User: The target is the bacterial thiamine biosynthesis protein ThiS: MNELSIVLNGESFKLNKQVSITELFKVLDLSSKFMAVEINDEIIFRSSWDSYLINENDKVELVRAIGGG

The starting nanobody, numbered sequentially along its chain: QVQLQESGGGLVQPGGSLRLSCAASGRTSGILGMSWFRQAPGKEREFVATAEWVDGSTFYADSVQGRFTVSRDNAKNTVYLQMNSLKPEDTAVYYCAIGIRTSSGRLKTYWGQGTQVTVSS

Folding the sequences together gives this model.
């Protein structure tokens, strides 16, 4: 079991295993629609969410963003 | 290496408009998208708007939805932020950022130096 800790929106959060950004939304039971993601002050665009693996101690910011069209 | 050049900031009265530009140059293959952020004195940096390259989608923070529009010129690797109905609370340094997947598959974000927008009567 590869448990890890991250900082999620400014608060400590434990994950039972390493997950992608897409999987994180599932763990949190959140819709990824209308969301933007920063990890360690870097913007991670939607095209990378399925493949980007979250690491120990990552600073993860999930931000609600409204689609323009 | 990628260089970002922001322009278009300035002083404007409440209710006015400004158009910011962000032009990317250098090794720009692999662009994933471009975004605007802003930071007011004494506050944390705040997301403003993003343009996704893959599907052309745009997204906005709640605070600017309906007033700001992000657009892009694919031929020039340039993003614009049209800011209408400006309010004093929009006063900030506006930063452009670009996300790139490098040839090694790494994700890299480059930031511009920022352009000042001041909304004051």
């Amino acid at each position: 079991m590869n448990e890890l800790s991250i900082v999620l929106n400014g608060e400590s959060f434990k994950l039972n295993k390493q997950v992608s950004i897409t999987e994180l939304f599932k763990v949190l039971d959140l819709s990824s629609k209308f969301m933007a993601v920063e990890i360690n002050d870097e913007i991670i665009f939607r095209s990378s969410w399925d493949s980007y693996l979250i690491n120990e101690n990552d600073k993860v910011e999930l931000v609600r963003a409204i689609g323009g069209g | 290496q990628v260089q970002l050049q922001e322009s278009g900031g300035g002083l404007v009265q409440p209710g006015g408009s400004l158009r910011l530009s962000c032009a990317a140059s250098g090794r720009t293959s692999g662009i994933l998208g471009m975004s605007w952020f802003r930071q007011a004195p004494g506050k944390e940096r705040e997301f403003v708007a993003t343009a996704e390259w893959v599907d052309g989608s745009t997204f906005y923070a709640d605070s600017v939805q309906g007033r700001f529009t992000v657009s892009r010129d694919n031929a020039k690797n340039t993003v614009y932020l049209q800011m209408n109905s400006l309010k004093p609370e929009d006063t900030a340094v506006y930063y452009c950022a670009i996300g790139i997947r490098t040839s090694s598959g790494r994700l890299k974000t480059y930031w511009g130096q920022g352009t000042q927008v001041t909304v004051s009567s």

Reply: Every structure and binding outcome here comes from prediction, not measurement.

User: Briefly, what does L32A do to binding?

Reply: It is predicted to impair it. The change trims a leucine in the binder's CDR1 to a methyl group. Neither the starting design nor the mutant docks reliably, so lost hydrophobic surface is only a possible explanation.

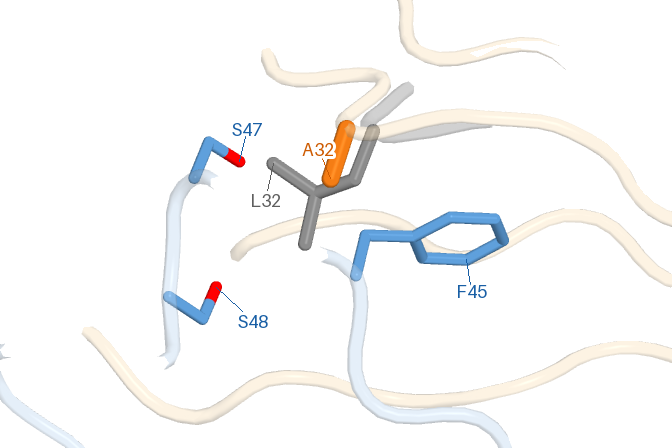
L32A near target F45, S47 and S48, with the old side chain gray, the new one orange and target residues blue. The close-ups each come from a single predicted structure, whose polar contacts are dashed; the text goes by what most predictions agree on, which may be fewer bonds.

User: Would L32K/T58D bind any differently from the parent sequence?

Reply: Yes, more weakly, by prediction. It adds a positive charge to CDR1 and a negative one to CDR2. With no trustworthy placement before or after, neither change can be singled out.

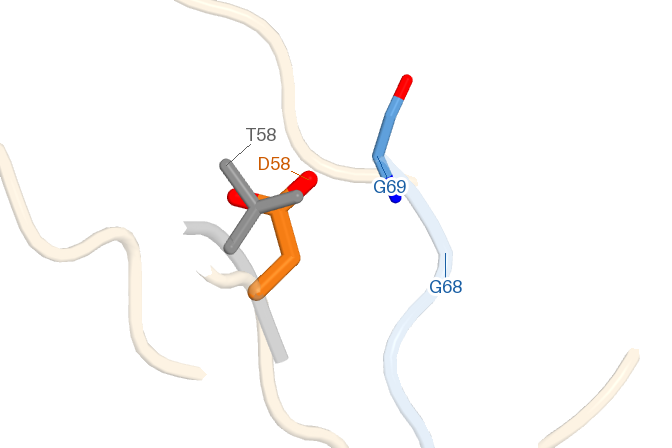
T58D with target G68 and G69.

User: Is the R101K mutant going to bind worse?

Reply: No, it is expected to bind about equally. This CDR3 change keeps the positive charge while replacing a guanidinium with a smaller amine. The binding mode stays uncertain, and so does the parent sequence's.

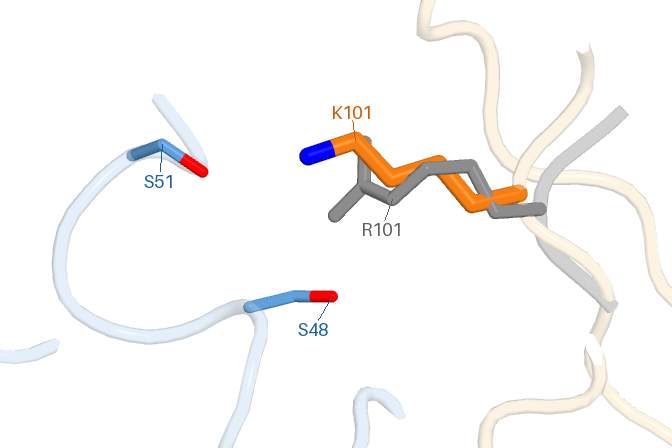
R101K with target S48 and S51.

User: Does S35P/G99I represent an improvement?

Reply: No, a predicted regression. Proline removes a backbone NH at the end of CDR1, and isoleucine replaces a flexible glycine in CDR3. Either could strain the binder, but there is no dependable complex to check that against.

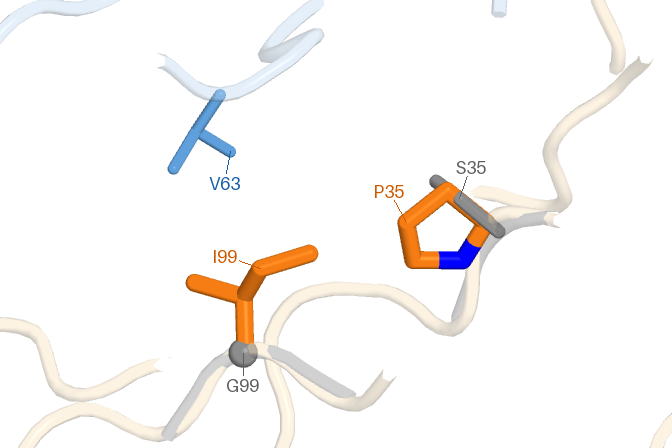
S35P/G99I near target V63, with the old binder superimposed on the new pose.

User: Determine whether binding rises after E52D/V54F.

Reply: No, predicted binding falls. In CDR2, an acidic side chain shortens and a valine becomes a bulky aromatic. The docking remains unresolved, so contacts cannot say which change matters.

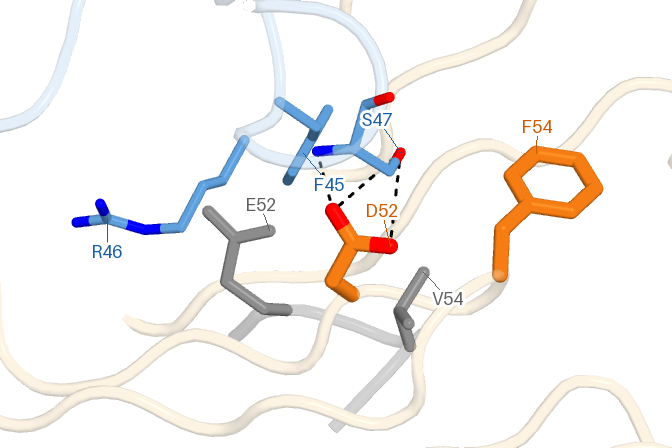
E52D/V54F with target F45, R46 and S47.

User: What verdict would you give L32K alone?

Reply: Unfavourable; computed binding goes down. Lysine is therefore harmful even without T58D. There is still no reliable pose, but a charged side chain, like a small one, seems a poor substitute for this leucine.

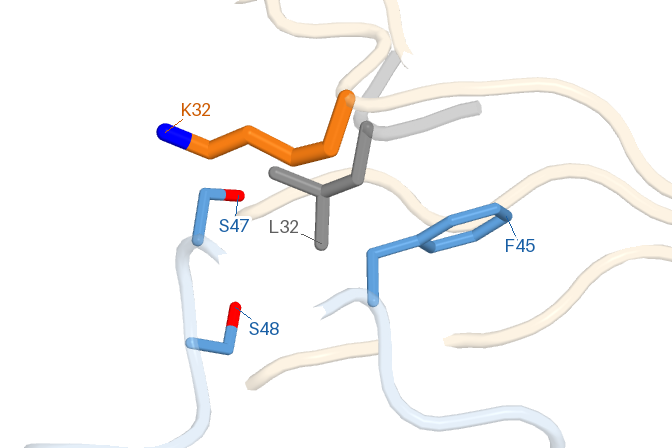
L32K with target F45, S47 and S48.

User: Briefly, L32P and binding?

Reply: The prediction is that it impairs binding, again without a credible placement. Alanine, lysine and proline all fare worse than L32, which suggests that its large, nonpolar side chain is useful. The starting design remains the parent sequence.

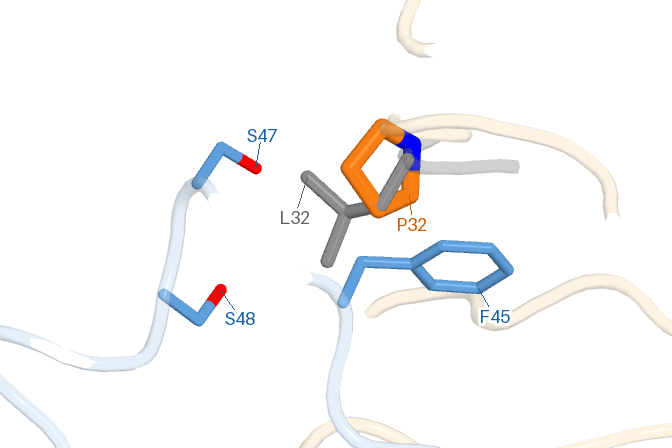
L32P with target F45, S47 and S48.

User: Would V54R/L107Q bind any differently?

Reply: Yes, more strongly in the prediction, and a well-defined complex now emerges. In CDR3, Q107 hydrogen-bonds to the backbone of target I43 and F45 and packs against I44 and F45. A glutamine amide can both donate and accept hydrogen bonds, which leucine's side chain cannot. In CDR2, R54 only grazes target S47. The contacts point to Q107, though the changes come together. Both enter the parent sequence.

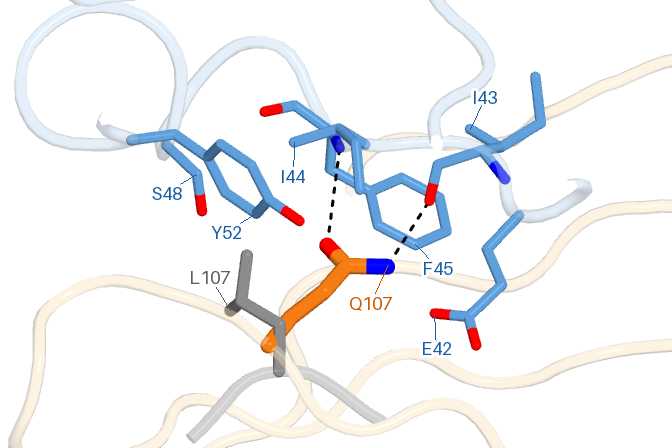
L107Q with target E42, I43, I44, F45, S48 and Y52.

User: Is the T50Y/Q107L mutant going to bind worse?

Reply: Yes, far worse by prediction, and the defined pose disappears. In the parent sequence, T50 of CDR2 lightly brushes target I43 and F45, where a tyrosine might not fit. Leucine at 107 also gives up the amide that bonds to their backbone. Either change, or both, could be responsible.

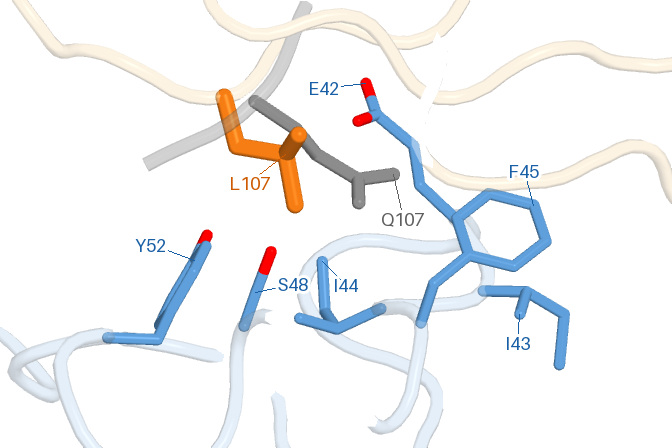
Q107L, superimposed on the earlier design's pose, with target E42, I43, I44, F45, S48 and Y52.

User: Does F59V/R101K represent an improvement?

Reply: Yes, a predicted improvement, and both changes are kept. In CDR2, F59 lies against target R46, A65, I66 and G67, whereas the smaller V59 rests on A36. Position 101 has no persistent contact with either side chain.

The wider interface rearranges too. Binder T58 and Y60 lose backbone hydrogen bonds to target G68 and I66, and binder F47 leaves A65. Meanwhile binder S35 packs against target I43, F37 meets E42, and R45 hydrogen-bonds to the backbone of D41. Removing the ring may let the binder settle toward that stretch. R101K alone is neutral earlier, but in a design without a reliable pose, so F59V's role remains an inference.

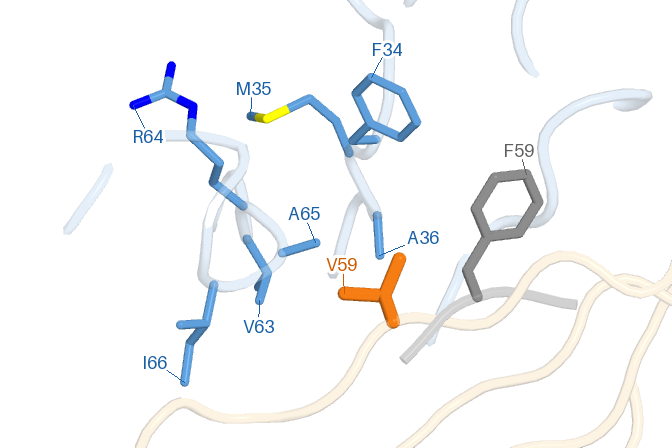
F59V with target F34, M35, A36, V63, R64, A65 and I66.

User: Determine whether binding rises after Q107R.

Reply: No, predicted binding falls sharply. Q107 bonds to the backbone of target I43 and F45 and to S48, while packing against I44 and F45. With arginine, the binder has no dependable placement. Its side chain is longer, charged and unable to accept hydrogen bonds, so this site probably needs the amide's particular geometry, and polarity alone is not enough.

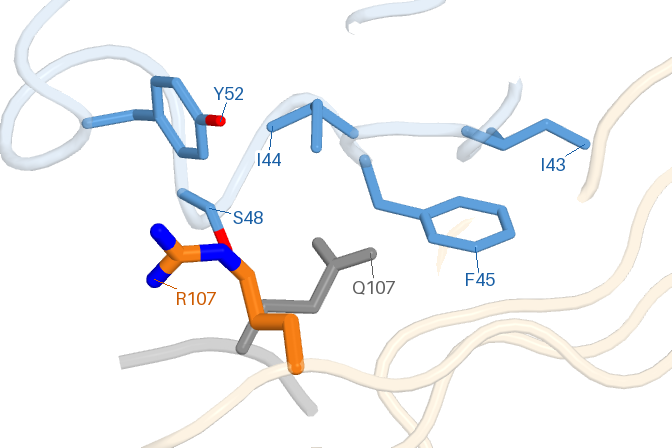
Q107R with target I43, I44, F45, S48 and Y52.

User: What verdict would you give R54I/Q107L?

Reply: Strongly unfavourable; modelled binding drops a long way. I54 touches target S47, where R54 has no lasting contact. L107 packs against I44 and Y52 but makes none of glutamine's hydrogen bonds.

The pose shifts: binder R45 gains a salt bridge to target E38, F47 moves from I43 to A36, and V59 meets F34, while S35 and F37 lose I43 and E42. The new contacts apparently do not compensate. Losing Q107 is the likely cause, given the other mutants at that position, although R54I is not tested separately.

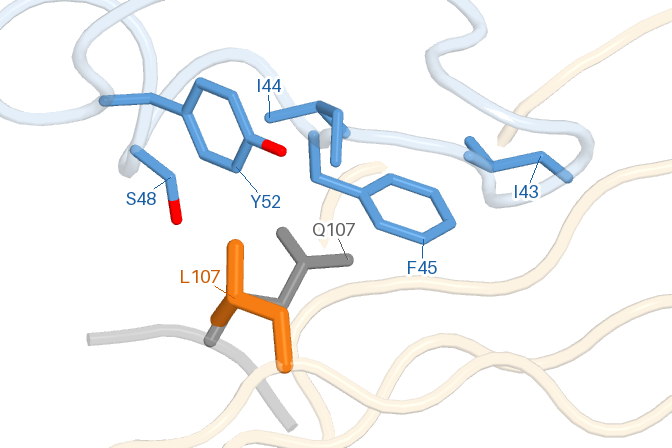
Q107L with target I43, I44, F45, S48 and Y52.

User: Briefly, what about E52D?

Reply: It improves predicted binding and joins the parent sequence. Like the glutamate, D52 packs against target F45 and R46 and hydrogen-bonds to the R46 backbone. The gains are nearby: binder R54 now packs against R46, and D55 forms a salt bridge with it, while T109 loses its packing on target E42. The shorter side chain plausibly draws CDR2 closer to R46. Its earlier loss alongside V54F may reflect that partner or the different background.

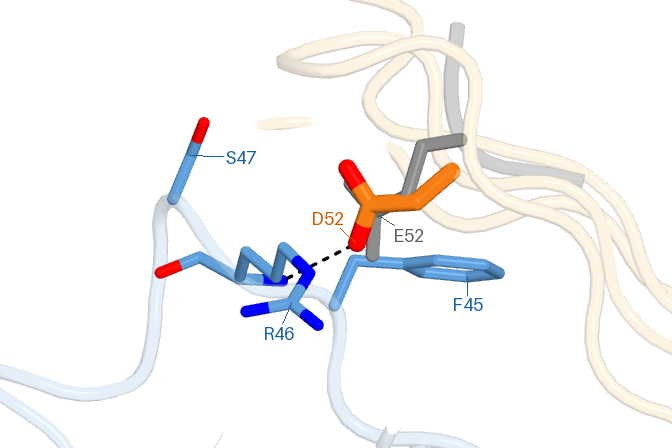
E52D with target F45, R46 and S47.

User: Would I98S bind any differently?

Reply: Yes, it is predicted to bind more strongly, and it is carried forward. I98, at the base of CDR3, makes no stable target contact, and S98 only skims F45. Further along the loop, R106 gains packing on target Y52 and a hydrogen bond to the L53 backbone, while Q107 trades packing on F45 for Y52. The benefit is probably indirect, with the smaller residue letting CDR3 reposition.

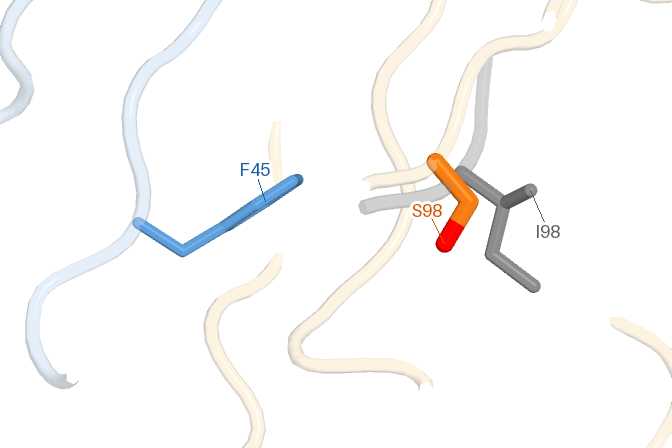
I98S with target F45.

User: Is the G30S mutant going to bind worse?

Reply: No, about equally in the prediction. Neither glycine nor serine at this CDR1 position engages the target consistently, so the added hydroxyl has no evident partner there. The parent sequence keeps G30.

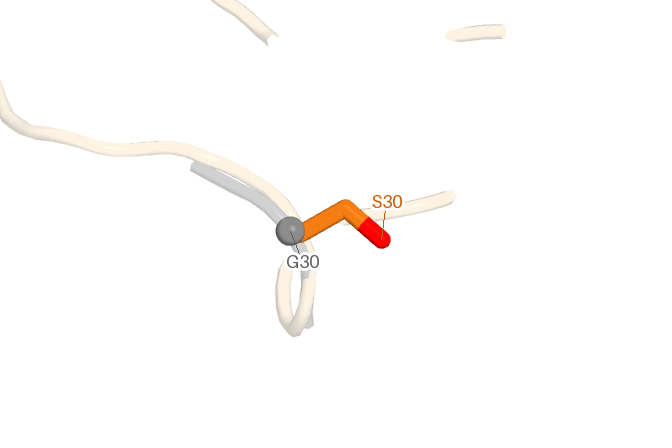
G30S, with no target residue close enough to draw.

User: Does G56D/I100T represent an improvement?

Reply: No; predicted binding is neither better nor worse. Position 56 in CDR2 and position 100 in CDR3 have no sustained target contact before or after. Q107 loses its packing on target Y52, at no apparent overall cost. Neither change is kept.

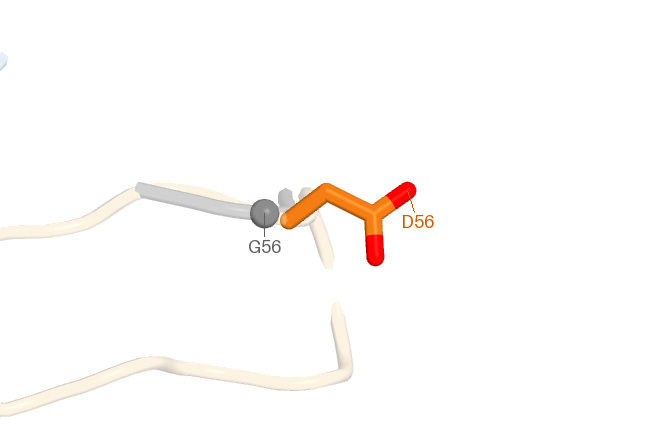
G56D, with no target residue within drawing range.

User: Determine whether binding rises after G56D alone.

Reply: No, computed binding stays flat, and the parent sequence is unchanged. Although neighbouring D55 pairs with target R46, D56 finds no such partner. Extra negative charge seems of little use unless it reaches the target. Comparing this with the double mutant suggests that I100T also has little effect.

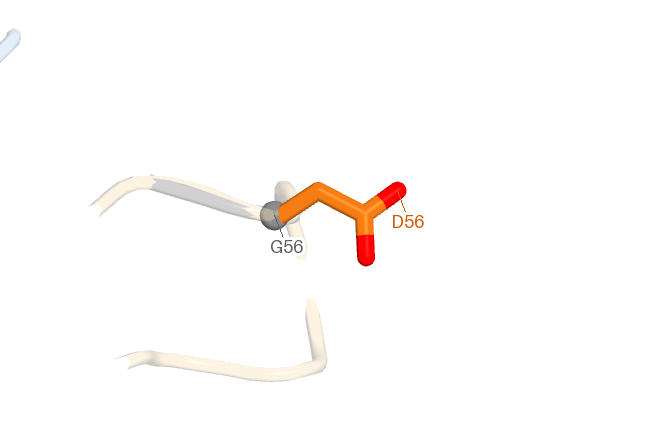
G56D on its own, with no target residue near enough to show.

User: What verdict would you give D52I?

Reply: Very unfavourable; predicted binding goes down steeply. D52 packs against target F45 and R46 and hydrogen-bonds to the R46 backbone, whereas the isoleucine mutant has no reliable pose. Both aspartate and glutamate support that bond, so the carboxylate probably anchors CDR2 in a way that a branched hydrocarbon cannot.

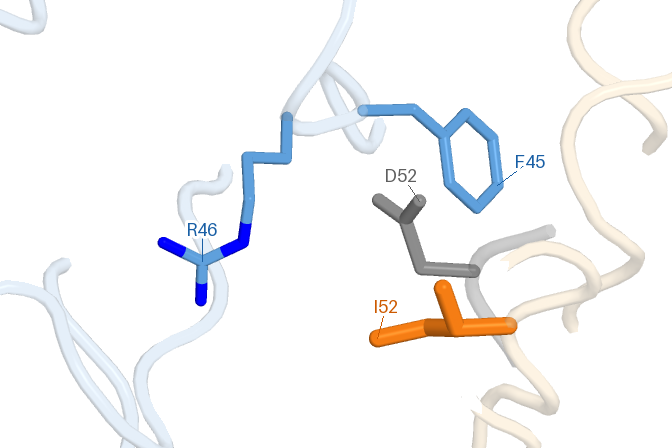
D52I with target F45 and R46.

User: Which design is best overall, and what does this target want from a binder?

Reply: The best carries E52D/V54R/F59V/I98S/R101K/L107Q. It is predicted to bind far better than the starting design, with a confidently modelled interface.

Its sequence is: QVQLQESGGGLVQPGGSLRLSCAASGRTSGILGMSWFRQAPGKEREFVATADWRDGSTVYADSVQGRFTVSRDNAKNTVYLQMNSLKPEDTAVYYCASGIKTSSGRQKTYWGQGTQVTVSS

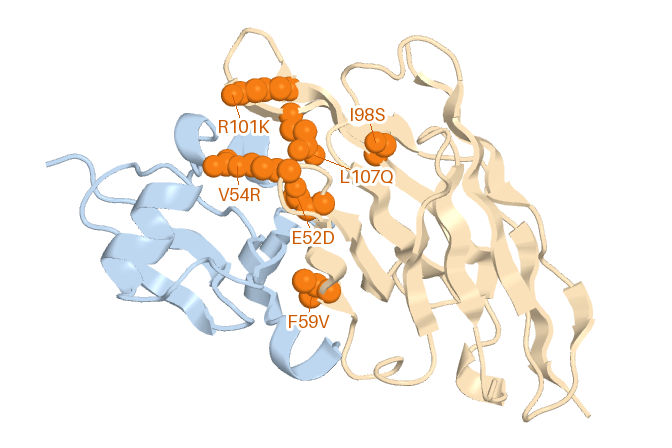
The whole final complex, with the target pale blue, the binder pale orange and side chains that differ from the start as orange spheres.

The predictions favor polar anchors on the exposed backbone of target I43 to R46, surrounded by close packing. Glutamine at binder 107 bonds to the backbone of I43 and F45 and to S48. A short acidic residue at 52 bonds to the R46 backbone, supported by R54 and by the salt bridge from D55.

Around those anchors, binder L32 packs against target F45 and S47, which may explain its sensitivity to change. S35, T50 and the framework aromatics F37 and F47 gather around target I43. A compact hydrophobic residue at 59 appears to suit target A36, V63 and A65. A small serine at 98 seems to help CDR3 lie along the target, with K101 reaching S47 and S48, G105 reaching S51, R106 reaching Y52 and L53, and T109 reaching E42.

The predictions argue against arginine or leucine at 107, isoleucine at 52, and alanine, lysine or proline at 32. T50Y, V54F, R54I, T58D, S35P and G99I appear only in losing pairs, so their individual effects are unresolved. The changes tried at 30, 56 and 100, which have no lasting target contact, offer no predicted gain.